Biochemist: A phenylalanine on a strand of our target, a Bacillota phage head closure protein, meets both chains of this antibody Fv.

The target sequence is: MTTSLDDVIKLLKLQKSKNEIGDTVEIPIPREVFAKKKSIRQSEFYQSQSSGLKPEIAFDIWEMDYENETQLEYENKTFKIIRTYSRNDEMLELICEGMSVNG

The starting Fv is: VH: EVKLVESGGDLVKPGGSLKLSCAASGFTFSDHALSWVRQTPDKRLEWVATILKDGTSTYYPDSVKGRFTISRDNAKNTLYLQIDSLKSEDTAIYFCARLDPNIIMDYWGQGTSVTVSS VL: DIVMTQSPATLSVTPGDRVSLSCRASQTVSTSVHWYQQKSHESPRLLIKFASQLESGIPSRFSGSGSGSDFTLSINSVEPEDVGVYYCQNRKSMEVTFGGGTKLEIK

The two are predicted to dock like this:
Amino acid sequence: MTTSLDDVIKLLKLQKSKNEIGDTVEIPIPREVFAKKKSIRQSEFYQSQSSGLKPEIAFDIWEMDYENETQLEYENKTFKIIRTYSRNDEMLELICEGMSVNG
Amino acid sequence: EVKLVESGGDLVKPGGSLKLSCAASGFTFSDHALSWVRQTPDKRLEWVATILKDGTSTYYPDSVKGRFTISRDNAKNTLYLQIDSLKSEDTAIYFCARLDPNIIMDYWGQGTSVTVSS
Amino acid sequence: DIVMTQSPATLSVTPGDRVSLSCRASQTVSTSVHWYQQKSHESPRLLIKFASQLESGIPSRFSGSGSGSDFTLSINSVEPEDVGVYYCQNRKSMEVTFGGGTKLEIK
């Protein structure tokens, strides 16, 4: 059995910075990690309904690559990490819902 | 049989440029990410570049960023490393390495020697 | 930012000895440590994945253990062909770091 990490995601850490006129802003600092994209399982849909959450996509990553980020970017879309599951000593599953609002 | 063969190593002067090649056979080249790793005269190993399957996602340590350019030609099953603004610390044996699905270097070439000397 | 420190720098042994090579990470890395062997005038060869998983084709006298920050490569009965330098490696995100190596030689 091989774990195939065919995708790359950007884990996002918010960091304070200054713009060109000196105002303090928060900007996401991306860190790329290898990942495997997964569909949301039916059991996760049931849990999400009871909690009012709307999971859209999941990723497996190496647990050591996770630094408790709350957001990630994939294919130019930003997602909120709403749940994490430890798959084994090596892998972590990130359950994500979309954050993009059209308009 | 997985095979990786580096070439293009030479004796060059500081400030010069060199392009290394790595010819691959025995596997589906386009299914693998690839890396360059160099071994300096003191026998230390230093990773210097990675390129993903898409041919456009590339990564470098700060020590070589801006001077090294990794590229690949999937039609020719060949990996390249362009080294510009050569410095004496670039003297090393340069290996190409195939990355497996877990992003682990499972096969290495025999290396090509680069010497930077005035 | 992760530094991999290997000890000892050189290990001189007699064939048949059981040996252990140490690799320490400057921060916890779970089991993300891989081991390579490089014989004289050869390229590195993958021995162990994820601290303890023996690569296909590697003799069973090699084993690995550890998790977190302290890792060990063991050879339970050294053979003359095992002479060479052994490197540990970590990858975090896209950054790859090797230890400085341990030279194994026969007395």

How do they fit together?

Structural biologist: That residue is Phe34, touched by heavy Leu52, heavy Ile103, light Arg91 and light Met94. Target Trp62 and Met64 offer more nonpolar surface, among several acidic side chains. Every structure and outcome here comes from computation, not experiment. Numbering is sequential along each chain; antibody residues are marked heavy or light, and the rest are the target's.

Biochemist: What do heavy P101S and I103F do in CDR-H3?

Structural biologist: The proline rests on Ser4 and shares a backbone hydrogen bond with Leu5, while the isoleucine touches Phe34. The variant ranks about level with the start, which remains the running best. The serine's backbone bonds to Ser4, and the phenylalanine still meets Phe34. Light Thr31 gains a hydrogen bond to Glu90 as heavy Lys53 loses its Asp6 salt bridge, perhaps an even trade.

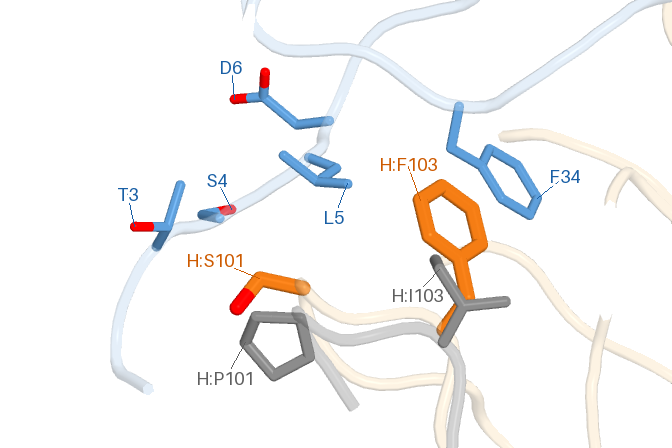
Heavy P101S and I103F near Ser4, Leu5 and Phe34, with old side chains gray, new ones orange and target residues blue. These views use one predicted model apiece and draw its polar contacts as dashes; the discussion ignores those that don't recur across predictions.

Biochemist: And light M94Q, in CDR-L3?

Structural biologist: The methionine lies against Val8, Glu32, Val33 and Phe34. This variant scores far below the start and has no reliable predicted pose. Glutamine is similar in length, but its polar amide probably suits that largely greasy patch poorly.

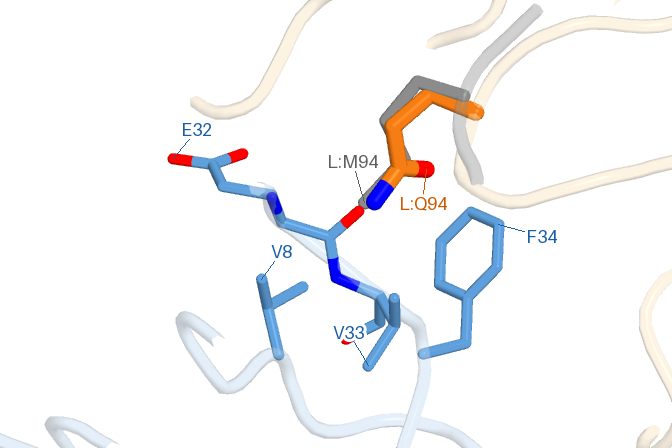
Light M94Q beside Val8, Glu32, Val33 and Phe34.

Biochemist: What about heavy L52Y with light S30D?

Structural biologist: The CDR-H2 leucine contacts Phe34, and the CDR-L1 serine hydrogen-bonds to the Asp89 backbone. The pair ranks far worse, with no dependable placement. Tyrosine may crowd the site, or aspartate may repel nearby acids; the effects cannot be separated.

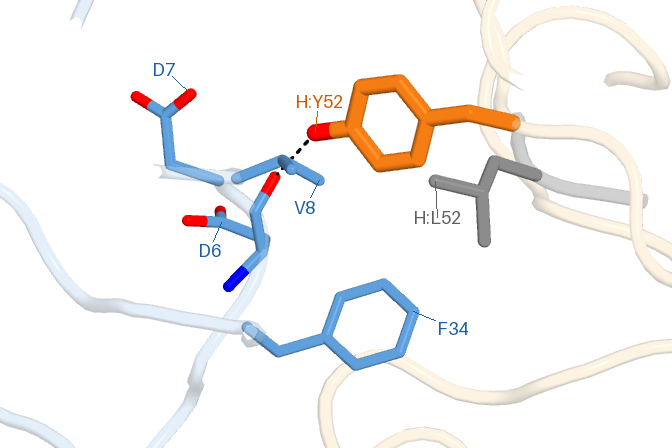
Heavy L52Y near Asp6, Val8 and Phe34.

Biochemist: How about two glycines, heavy N102G and light S30G?

Structural biologist: The asparagine leans on Trp62, and the serine has that Asp89 bond. The ranking hardly moves, so the start stays. Heavy Gly102 only grazes Thr3 and Trp62, and light Gly30 makes no lasting contact, suggesting neither original side chain contributes much.

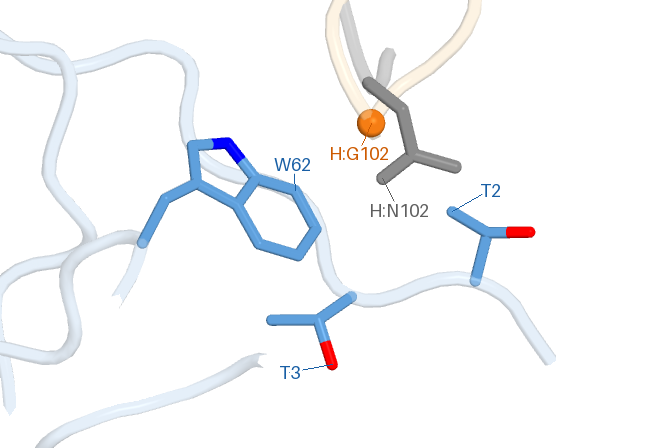
Heavy N102G with Thr2, Thr3 and Trp62.

Biochemist: And heavy L52D with light K92Y?

Structural biologist: The leucine sits on Phe34. The lysine touches Met64, bonds to its backbone and forms a salt bridge with Glu67. Together the mutations score far below the start, leaving the pose uncertain. Burying a charge beside Phe34 could be costly, as could losing the bridge.

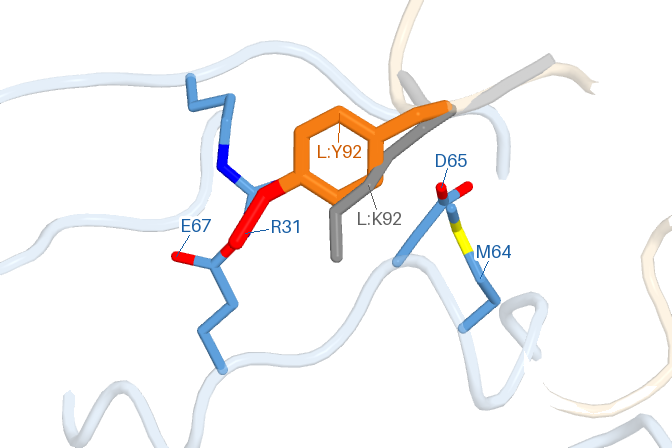
Light K92Y near Met64, Asp65 and Glu67.

Biochemist: What happens with heavy N102L and light S32Q?

Structural biologist: The asparagine contacts Trp62, the serine Met64. This variant ranks better and becomes the running best. The leucine meets Asp6 and Phe34, while the longer glutamine spans Trp62 and Met64. Light Thr31 also bonds to Glu90, and light Ser93 reaches Arg31. The added packing plausibly outweighs lost contacts at heavy Lys53 and Pro101, though neither mutation can claim sole credit.

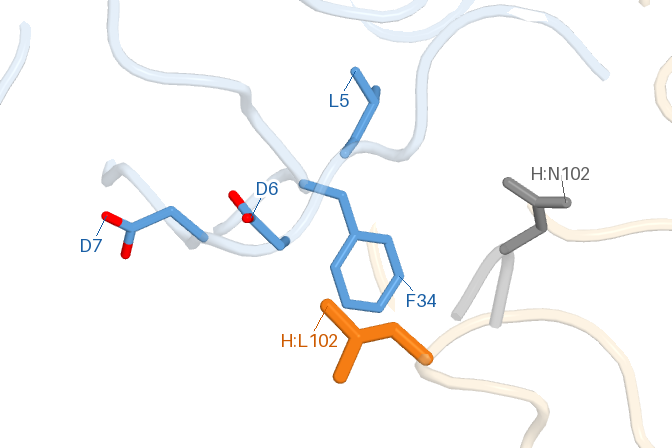
Heavy N102L near Asp6 and Phe34, with the old binder overlaid on the new pose.

Biochemist: On that background, what of light S30T and R91A?

Structural biologist: The serine now just brushes Asp89 and Glu90, whereas the arginine lies on Phe34 and pairs with Asp65. The result ranks far worse, without a trustworthy pose. Arginine's removal is the likelier cause, since light position 30 tolerates glycine earlier.

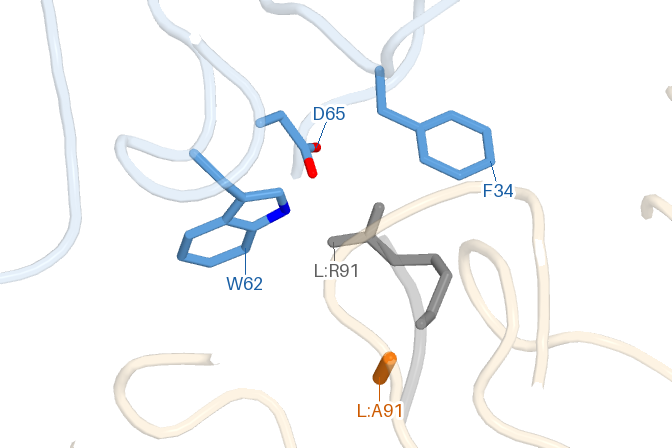
Light R91A near Phe34, Trp62 and Asp65, with the variant overlaid on the earlier pose.

Biochemist: And light K49H with F50I?

Structural biologist: The framework lysine has no persistent contact; the CDR-L2 phenylalanine touches Trp62. It is roughly a tie, so neither mutation is kept. Histidine stays out of the interface, and isoleucine skims Trp62 and Glu90. Heavy Leu102 shifts onto Trp62 and heavy Pro101 regains its contacts, which may compensate.

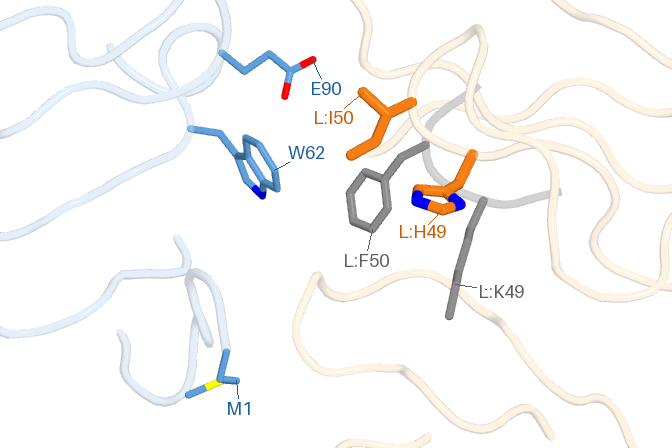
Light F50I and K49H with Met1, Trp62 and Glu90.

Biochemist: What about light V29T and S93N?

Structural biologist: The valine rests on Met64. The serine touches Arg31, hydrogen-bonds to the Glu32 backbone and bonds through its own backbone to Asp65. This pair scores below the running best. Asparagine bonds to Arg31 but loses Glu32, and the more polar threonine scarcely reaches Met64. Either loss might be responsible.

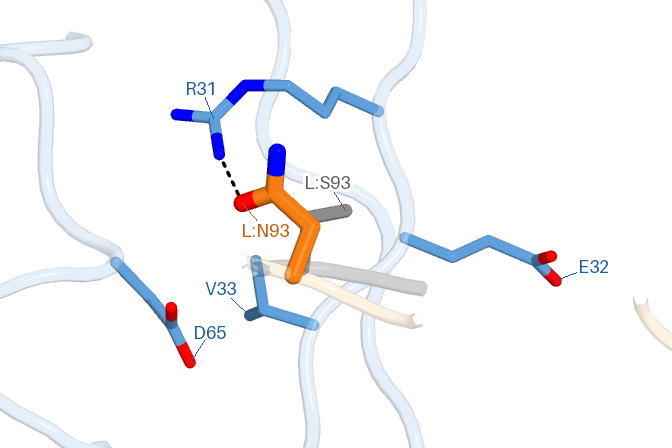
Light S93N beside Arg31, Glu32 and Asp65.

Biochemist: And heavy L102F with light K92Q?

Structural biologist: The leucine contacts Asp6 and Phe34; the lysine touches Met64 and pairs with Glu67. The variant ranks far worse. Phenylalanine moves to Thr2 and Thr3, while neutral glutamine keeps Met64 but forfeits the salt bridge. Heavy Ile103 also leaves Trp62, and light Ser93 stops packing against Arg31, so several losses may add up.

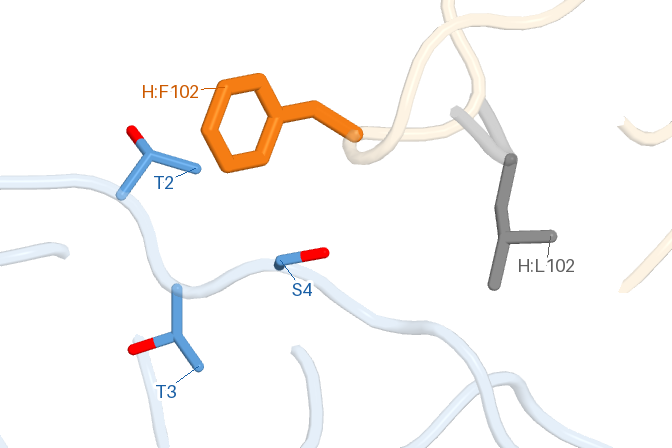
Heavy L102F near Thr2, Thr3 and Ser4, with the old binder overlaid on the new pose.

Biochemist: How do heavy I103V and light V29F fare?

Structural biologist: The isoleucine touches Phe34 and Trp62, and the valine Met64. They score below the running best once swapped. Both replacements keep the same partners, so the contacts do not explain the drop.

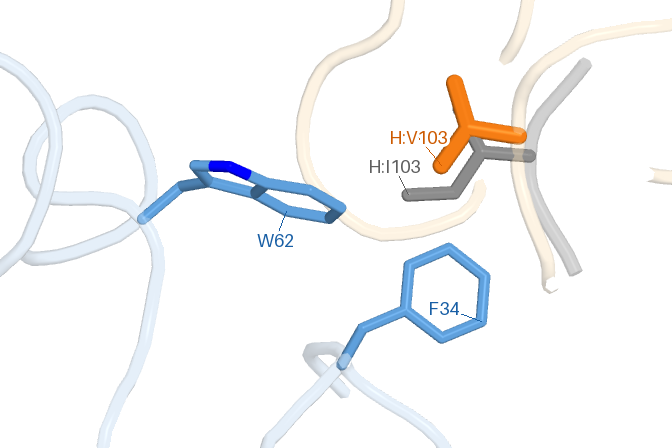
Heavy I103V with Phe34 and Trp62.

Biochemist: What about heavy L102F with I103Y?

Structural biologist: The leucine lies on Asp6 and Phe34, the isoleucine on Phe34 and Trp62. This variant scores above the running best and replaces it. Phenylalanine covers Thr2, Thr3 and Ser4, while tyrosine keeps Phe34 and hydrogen-bonds to the Leu5 backbone. Engaging the target's N-terminal stretch seems to outweigh losing light Arg91's salt bridge. The effect of heavy Phe102 apparently depends on its companions.

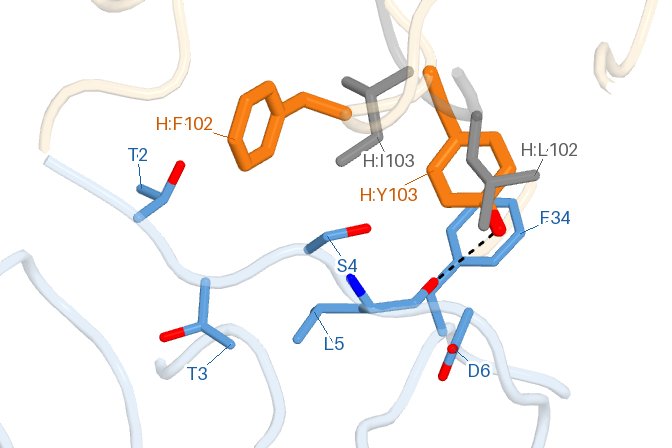
Heavy L102F and I103Y near Thr3, Leu5 and Phe34, with the old binder overlaid on the new pose.

Biochemist: From there, heavy Y59N and light S93V?

Structural biologist: The CDR-H2 tyrosine presses against Glu32 and hydrogen-bonds to it; the serine contacts Arg31, Glu32 and Asp65. The combination ranks far worse. The shorter asparagine hardly reaches Glu32, and valine, though touching Arg31, Val33 and Asp65, has no hydroxyl for the Glu32 backbone. Loosening both holds on Glu32 is a plausible cause.

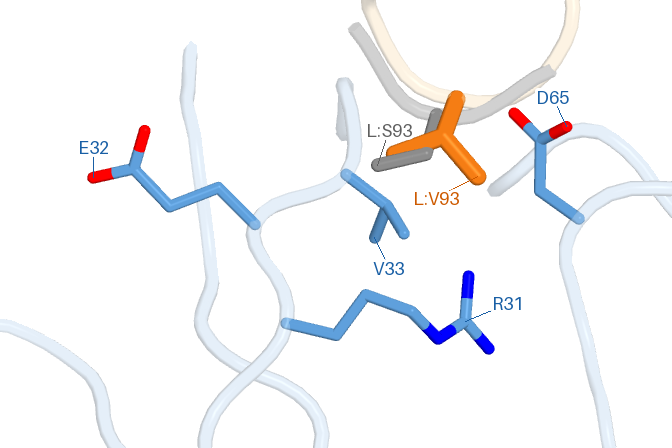
Light S93V among Arg31, Glu32, Val33 and Asp65.

Biochemist: And heavy F102I with Y103F?

Structural biologist: The phenylalanine covers Thr2 through Ser4, and the tyrosine links Leu5 and Phe34. This ranks worse. Both new residues settle on Phe34, and light Arg91 regains its bridge, which apparently cannot repay the lost N-terminal packing and hydrogen bond.

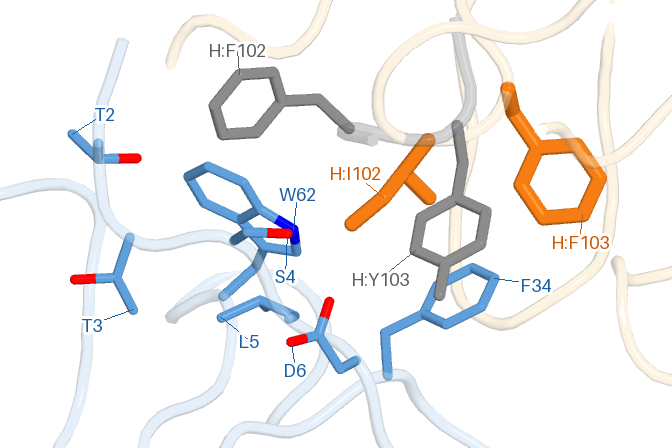
Heavy F102I and Y103F near Thr3, Ser4, Leu5 and Phe34.

Biochemist: What does heavy T56I do?

Structural biologist: This CDR-H2 threonine has no stable target contact. The variant scores about the same and is not carried forward. Isoleucine finds no partner either, probably being too distant.

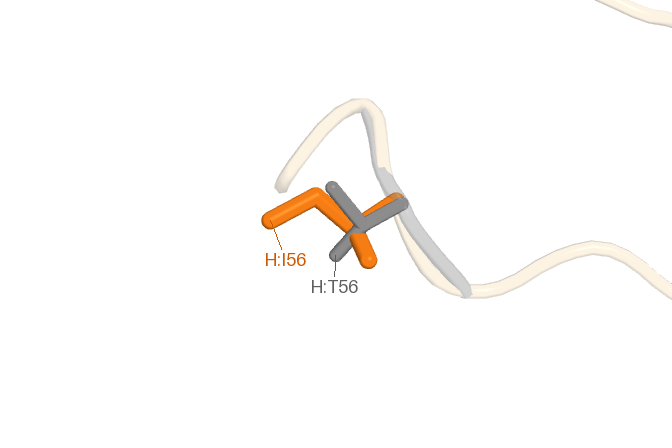
Heavy T56I, with no target residue close enough to draw.

Biochemist: And heavy L52Q with light S93A?

Structural biologist: The leucine touches Phe34; the serine meets Arg31, Glu32 and Asp65. The pair scores below the running best. Glutamine only skims Asp6, Val8 and Phe34, and alanine retains just the backbone bond to Asp65. Gains elsewhere, including heavy Lys53's bridge to Asp6, seem insufficient.

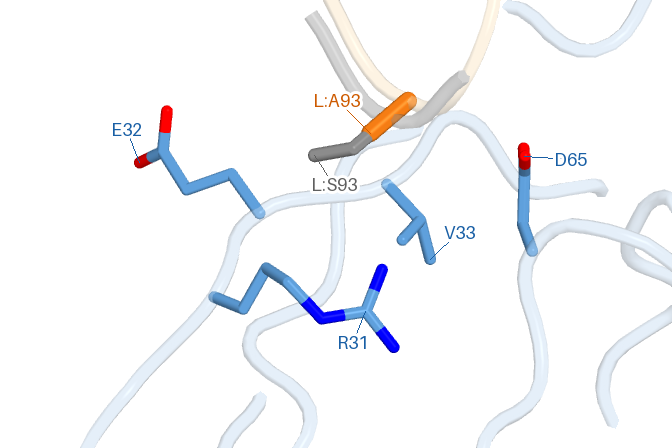
Light S93A beside Arg31, Glu32 and Asp65.

Biochemist: What about light S93E?

Structural biologist: The serine again contacts Arg31, Glu32 and Asp65. This mutation ranks better, giving a new running best. Glutamate forms a salt bridge with Arg31, lies against Val33 and Asp65, and keeps the backbone bond. Heavy Pro101 also recovers Ser4 and Leu5. The new charge pair likely helps offset glutamate's closeness to Glu67 and the loss of light Lys92's bridge.

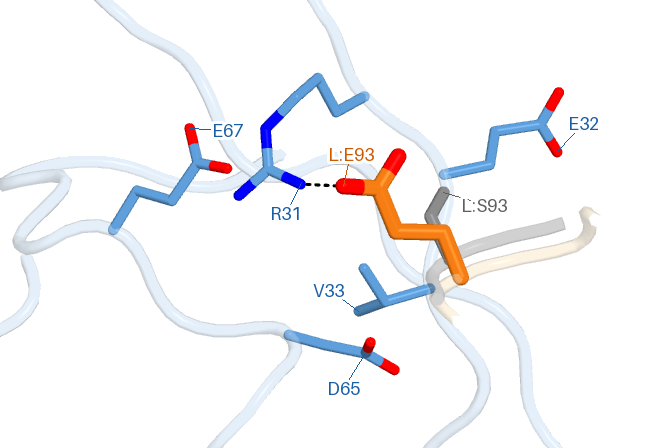
Light S93E with Arg31, Val33, Asp65 and Glu67.

Biochemist: And light R91G?

Structural biologist: The arginine now rests on Phe34 without its salt bridge. The variant scores far below the running best, and no convincing pose emerges. Arginine's long side chain probably matters for packing, though glycine may also loosen the loop.

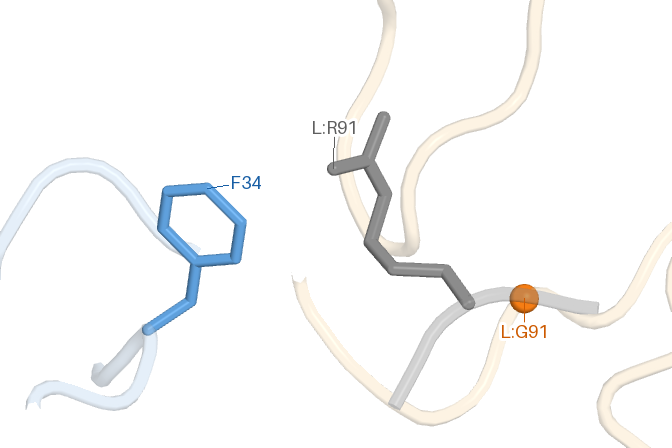
Light R91G beside Phe34, with the variant overlaid on the earlier pose.

Biochemist: Which design is best overall?

Structural biologist: The one carrying heavy N102F and I103Y with light S32Q and S93E. It ranks far better than the start, with a confidently predicted interface.

Its sequence is: VH: EVKLVESGGDLVKPGGSLKLSCAASGFTFSDHALSWVRQTPDKRLEWVATILKDGTSTYYPDSVKGRFTISRDNAKNTLYLQIDSLKSEDTAIYFCARLDPFYIMDYWGQGTSVTVSS VL: DIVMTQSPATLSVTPGDRVSLSCRASQTVSTQVHWYQQKSHESPRLLIKFASQLESGIPSRFSGSGSGSDFTLSINSVEPEDVGVYYCQNRKEMEVTFGGGTKLEIK

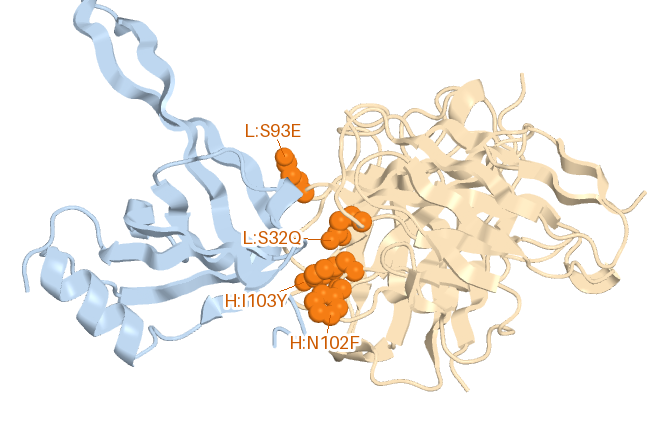
The final complex, with the target pale blue, the binder pale orange and side chains that differ from the start as orange spheres.

Biochemist: So what does this target want from a binder?

Structural biologist: The predictions favor packing around Phe34 from light Met94, light Arg91 and, judging from paired mutations, heavy Leu52. They favor the aromatic pair heavy Phe102 and Tyr103 along the N-terminal stretch, with a hydroxyl for the Leu5 backbone, and an acid at light 93 facing Arg31. Heavy Tyr59 holds Glu32, while light Val29, Gln32 and Lys92 surround Met64, though their individual contributions are unresolved. Light positions 30, 49 and 50 and heavy 56 appear more tolerant. For predicted binding, avoid shrinking light Arg91, making light 94 polar, or putting polar or bulky residues at heavy 52.